# Substitutions in a minibinder modelled against sphingomyelin phosphodiesterase

The starting design is an 82-residue minibinder that lays two strands alongside strands of its target, a sequence from an amniote sphingomyelin phosphodiesterase. All structures and binding outcomes here are computational estimates, and none has been measured.

Target sequence: MEGDLTLQLRIFDLNCWAIRYLSKRRQERVQLIGDMLRRERFDLVLLQEVWSEQDYSDLKARLGGCYPFSHYFRRSPGFSSMSMSPM

Starting design: EELSLKDFGSEESIEALAKFLLKKVKSGDPITVKRVTISLPKDKSLSKLIEKFLKKIEEYRKKDKNKKPPGFDFVSKELLEQ

The binder's second strand forms backbone hydrogen bonds along target L5 to D13. Its third strand runs between two target strands, pairing with V45 and L47 on one side and F69, H71 and F73 on the other. The binder's second helix rests against target F69 and F73.

Each candidate is made from, and compared with, the best design so far, called the template.

## Candidate 1: G71F

G71F leaves predicted binding about the same. Binder G71, in the third strand, offers only a backbone hydrogen bond to target F73. Phenylalanine keeps that bond and packs against target Q48 and F73, but binder F74 loses contact with target Y56 and K60, which may offset the gain. The starting design remains the template.

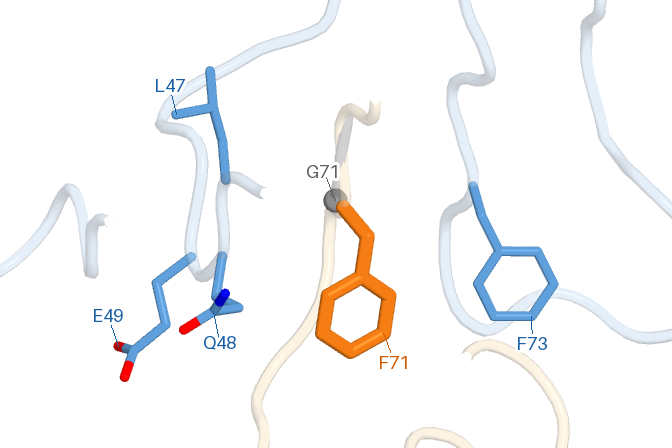
G71F near target Q48 and F73, with the old side chain gray, the new one orange and target residues blue, as in all close-ups. Dashes in these pictures mark polar contacts in a single prediction; the discussion ignores those that don't recur across predictions.

## Candidate 2: I38A

I38A is predicted to impair binding. In the second strand, isoleucine packs against target L7 and L9. Alanine preserves the backbone bond to L7 but reaches neither side chain, suggesting that strand pairing here benefits from hydrophobic cover. The substitution is dropped.

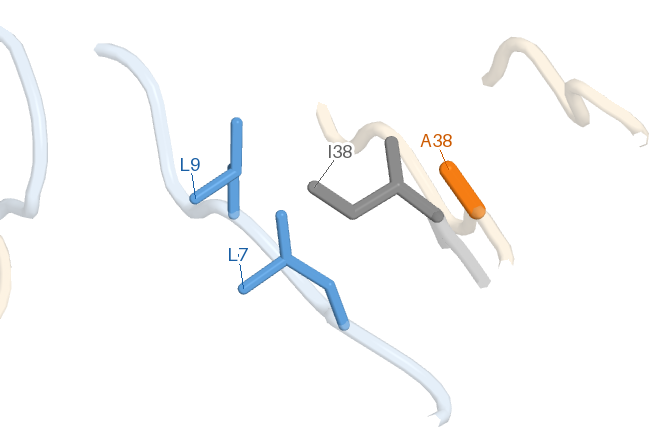
I38A beside target L7 and L9.

## Candidate 3: L40V+G71F+D73I

L40V+G71F+D73I is expected to enhance affinity and becomes the template. Binder V40 keeps the backbone bond to target L5 but gives up the leucine's packing, while F71 again meets target Q48 and F73. Replacing the third-strand aspartate with isoleucine removes a charge beside target L46 and adds packing on target F73, which binder L54 and I57 now also touch.

Since G71F alone makes little difference, a more hydrophobic position 73 is a plausible source of the gain, although D73I is not tested separately.

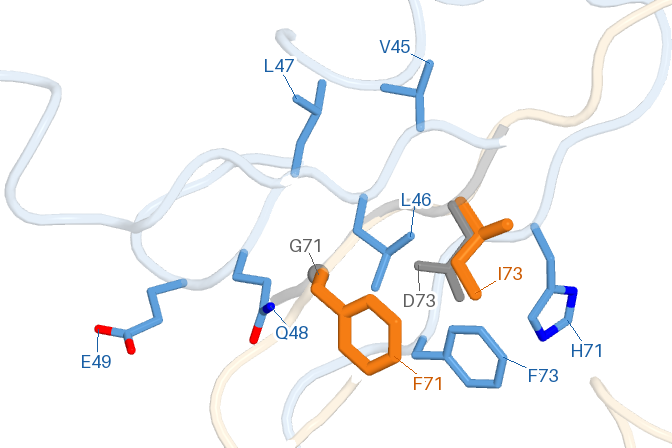
D73I and G71F near target L46, Q48, H71 and F73.

## Candidate 4: F71M

F71M comes out ahead in the prediction and is carried forward. Methionine makes the same backbone bond to target F73 and packs on the same Q48 and F73 side chains. Its flexibility may ease the fit in this background, but the contacts do not explain the gain.

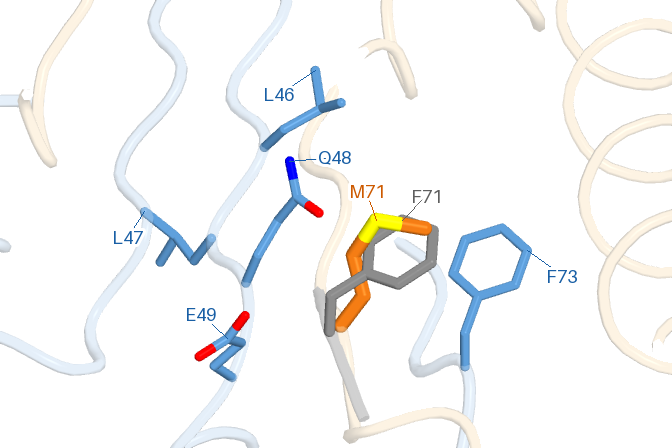
F71M near target L46, Q48 and F73.

## Candidate 5: K34G+F72P

With K34G+F72P, the model makes binding far less likely and cannot place the binder reliably. In the template, binder K34 pairs with the backbone of target I11 and forms a salt bridge with D13. Binder F72 bonds to target L47 and fills a hydrophobic site that includes W51, Y56, L59 and Y72. Both strands change at once, so the loss cannot be assigned to either. The template is kept.

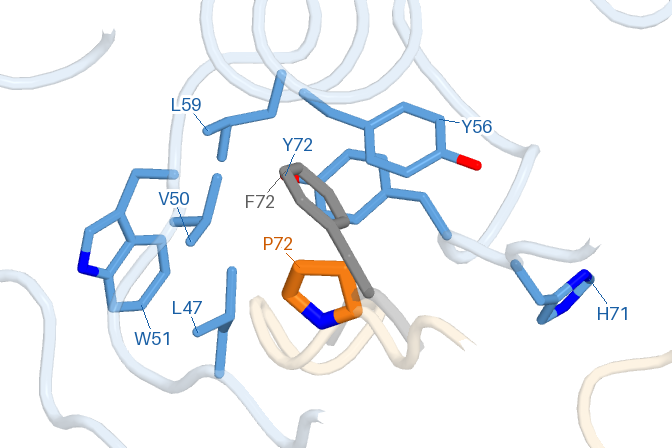
F72P with target L47, W51, Y56, L59 and Y72.

## Candidate 6: G28N+F72P

G28N+F72P is predicted to improve binding, giving a new template. Binder G28, in a loop, only grazes target W17, and asparagine makes no lasting contact. Binder P72 retains the backbone bond to target L47 and packs on L47, V50, Y56 and Y72. It no longer reaches W51, D55 or L59, although binder P69 now meets W51.

Neither substitution is isolated, but the model evidently tolerates proline here. That points to K34G, alone or combined with proline, as the difficulty in candidate 5, perhaps because glycine destabilizes the strand.

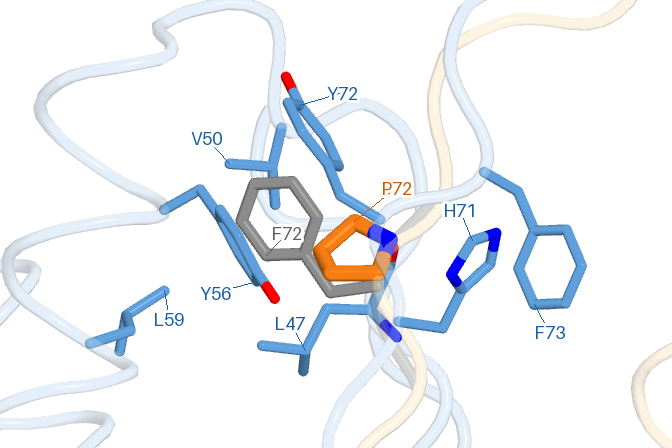
F72P among target L47, V50, Y56 and Y72.

## Candidate 7: I31M+K65P+F74M

I31M+K65P+F74M is expected to reduce affinity sharply and is discarded. Binder M31 keeps the second-strand contacts with target F12 and L14 and adds L22, while loop position 65 has little contact before or after. In the third strand, methionine at 74 retains target L63, Y67 and S70 but loses L47, Y56, L59 and K60. Poorer filling of this pocket is a likely contributor.

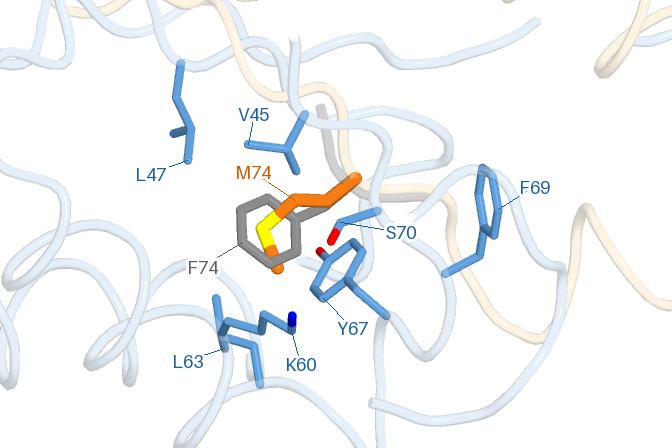
F74M near target L47, K60, L63, Y67 and S70.

## Candidate 8: E58L+F74Q+E78F

E58L+F74Q+E78F falls far behind in the prediction, and the binder shifts position. Binder L58, in the second helix, still packs on target F73. Polar Q74 loses both the largely hydrophobic pocket and the backbone bond to target V45. In the last helix, F78 cannot form the glutamate's salt bridge with target R41. Either loss could help dislodge the binder, and the template stands.

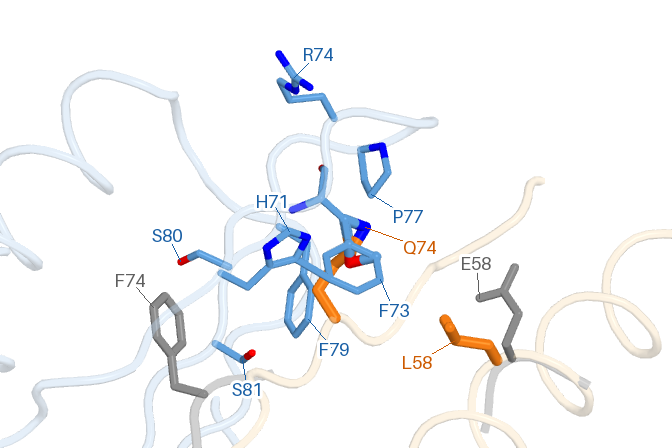
F74Q and E58L near target H71 and F73, with the old binder superimposed on the new pose.

## Candidate 9: S39N+K68G+L79F

The model finds S39N+K68G+L79F less likely to bind. Binder N39 lacks the serine's hydrogen bond to target D4, and glycine at loop position 68 loses the backbone bond and packing with target S76. In the last helix, F79 keeps target D43 but exchanges L44 for L7 and L9. The added aromatic packing apparently does not make up for the losses, and none of these substitutions is kept.

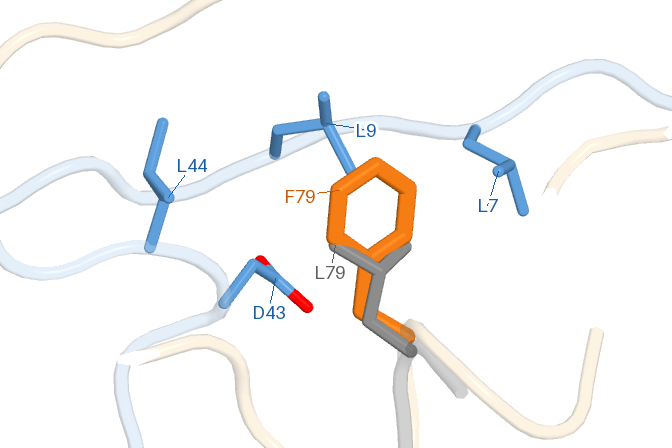
L79F among target L7, L9, D43 and L44.

## Candidate 10: I57M+I73M+E78L

Predicted affinity declines with I57M+I73M+E78L, so the template is unchanged. Both methionines preserve packing on target F73, and binder M73 also keeps L46 and reaches L44. Binder L78 gives up the salt bridge to target R41 without a replacement. This is the clearest local loss, though methionine may also suit the strand less well than branched isoleucine.

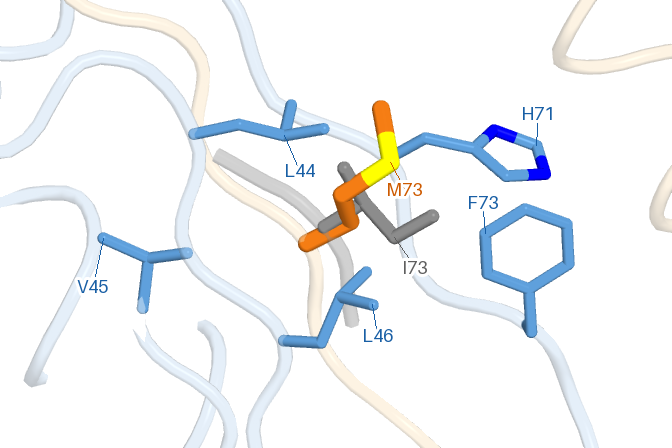
I73M beside target L44, L46 and F73.

## Candidate 11: R61H+P70F+E78D

R61H+P70F+E78D is predicted to impair binding severely and is set aside. Histidine at 61, in the second helix, still packs on target F73 but loses the hydrogen bonds to F73, R74 and S76. Loop residue F70 touches only target Y72, whereas proline also bonds to E49 and packs on V50, W51, R74 and R75. Binder D78 keeps the negative charge but seems too short to reach target R41. All three may contribute.

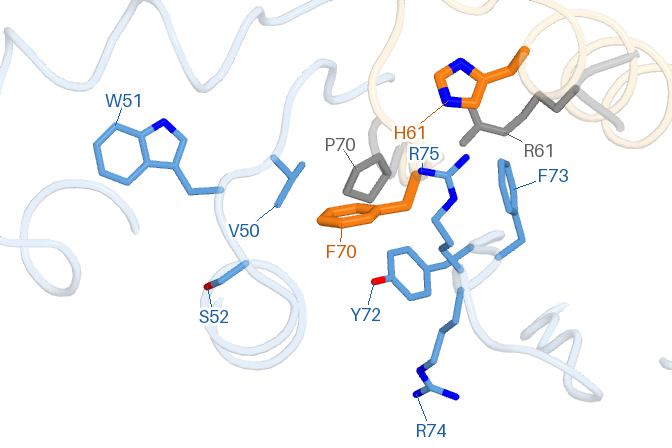
P70F and R61H near target V50, W51, Y72, F73, R74 and R75.

## Candidate 12: N66H+K68T+I73S

N66H+K68T+I73S is much less likely to bind, by the model, and is not adopted. Binder position 66 stays peripheral, and T68 loses the lysine's contacts with target S76. Binder S73 maintains the backbone bond to target H71 but packs on neither L46 nor F73. A small polar side chain probably leaves this hydrophobic surface poorly covered, consistent with the reading of candidate 3.

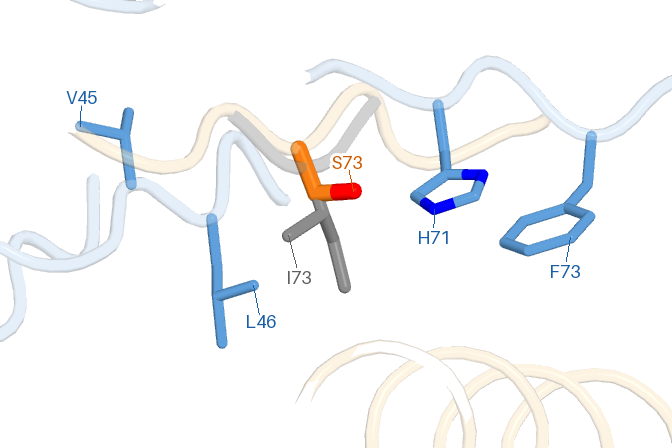
I73S near target L46, H71 and F73.

## Candidate 13: V40E+K42R+L79M

V40E+K42R+L79M comes out behind in the prediction. Binder E40 loses the backbone bond to target L5, and R42 loses the lysine's contact with G3, suggesting that the end of the second strand frays. Binder M79 holds target D43 but, like phenylalanine at this position, lets go of L44. The template is retained.

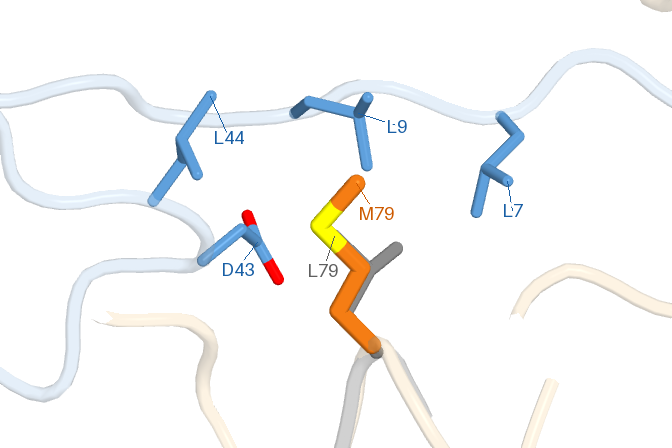
L79M near target D43 and L44.

## Candidate 14: E58F+S76K

A large drop in affinity is expected for E58F+S76K, which is not carried forward. Locally, both gain contacts. Binder F58 adds target H71 to F73, and K76, just after the third strand, adds packing on target R41 and F42 and a salt bridge with D43. Elsewhere, binder L54 loses target F73 and R61 loses its bond to R74. The larger side chains may disturb the second helix, but the contacts do not clearly account for so large a drop.

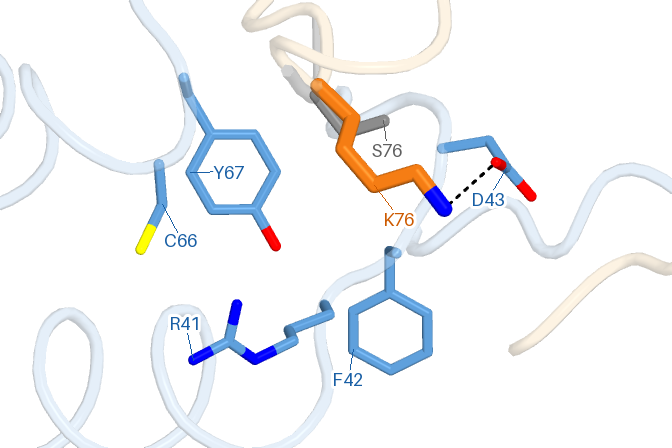
S76K beside target R41, F42, D43 and Y67.

## Candidate 15: M71F

Restoring phenylalanine with M71F has little effect on predicted binding, so methionine stays. In this template, binder M71 packs on target Q48 and bonds to the F73 backbone. The ring adds packing on target L46 and F73, while binder K68 loses its backbone bond to target S76. The advantage of methionine in candidate 4 therefore seems to depend on the surrounding sequence.

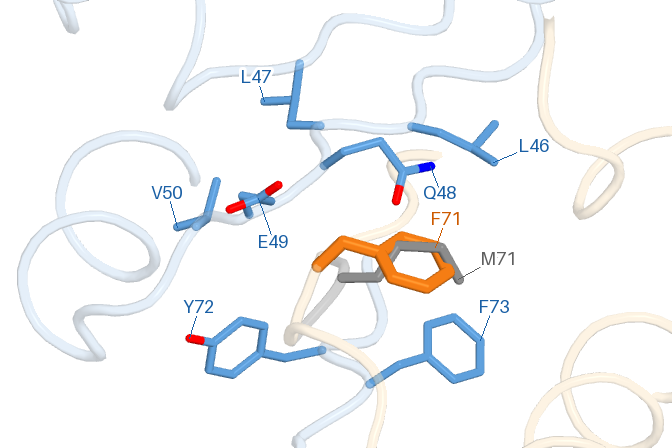
M71F near target L46, Q48 and F73.

## Candidate 16: S39R+F74V+L80M

The prediction puts S39R+F74V+L80M far behind the template, which is kept. Binder R39 turns the hydrogen bond with target D4 into a salt bridge, and M80, in the last helix, moves from target P68 to F69. Binder V74 packs on target V45, Y67 and S70 but misses L47, Y56, L59, K60 and L63. As with methionine and glutamine, incomplete filling of the pocket is a likely cause.

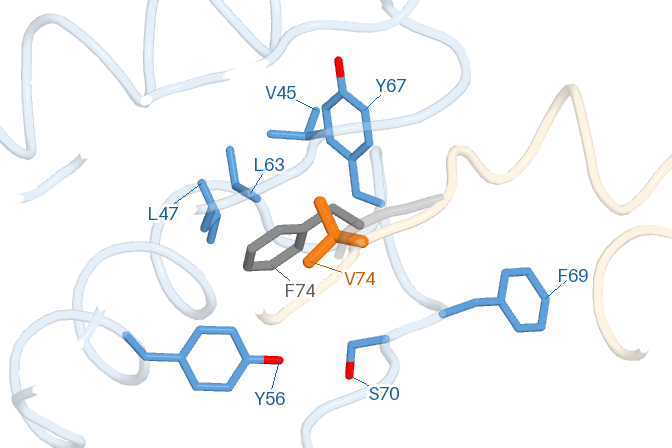
V74 replacing phenylalanine near target V45, L47, Y56, L63 and Y67.

## Candidate 17: V36Y+K63F

V36Y+K63F is predicted to weaken binding greatly and is dropped. Tyrosine keeps the valine's second-strand backbone bond to target L9 and its packing on I11. Binder position 63, in the second helix, makes no persistent target contact with either side chain. The contacts leave this result unexplained, although the added bulk could strain the binder's own fold.

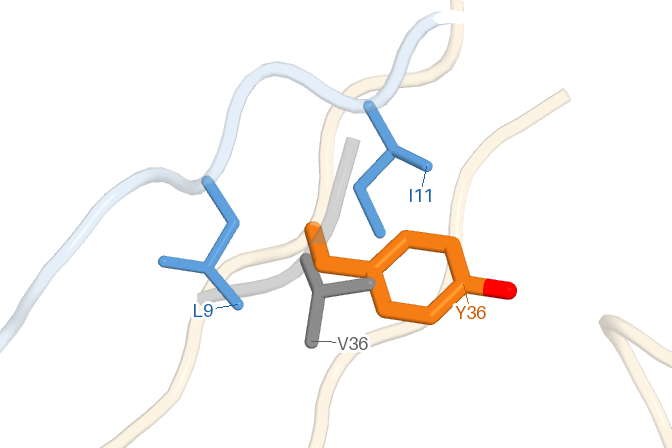
V36Y beside target L9 and I11.

## Final design

The best design overall is candidate 6, which differs from the start by G28N+L40V+G71M+F72P+D73I. It is predicted to bind far better than the starting design, and its interface is modelled with confidence.

Final sequence: EELSLKDFGSEESIEALAKFLLKKVKSNDPITVKRVTISVPKDKSLSKLIEKFLKKIEEYRKKDKNKKPPMPIFVSKELLEQ

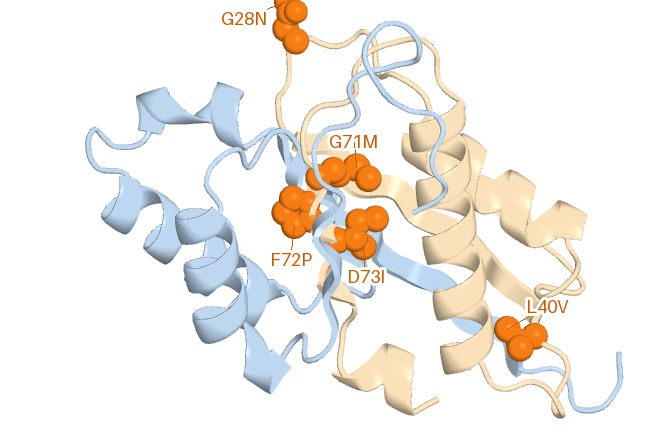
The final complex, with the target pale blue, the binder pale orange and side chains that differ from the start as orange spheres.

## What the predictions favor against this target

The predictions favor two well-paired binder strands whose hydrophobic side chains cover the target's own. In the second strand, binder I38 covers target L7 and L9, and alanine is a poorer choice. In the third, F74 fills the pocket lined by target L47, Y56, L59, L63 and Y67, while I73 covers target L46 and F73. Every candidate replacing either residue falls behind, though always with other substitutions present. Binder position 71 accepts methionine or phenylalanine, and position 72 accepts phenylalanine or proline.

Around the strands, the favored design keeps binder P70 against target V50, W51 and Y72, R61 and K68 bonded to the target loop from R74 to S76, L79 on target L44, and E78 within reach of target R41. These preferences also rest on combined substitutions.

The predictions argue against small or polar residues at binder positions 73 and 74, and they suggest caution with glycine at 34, glutamate at 40 and extra bulk at 36, 58, 63 or 76. Added contacts alone do not ensure better predicted binding.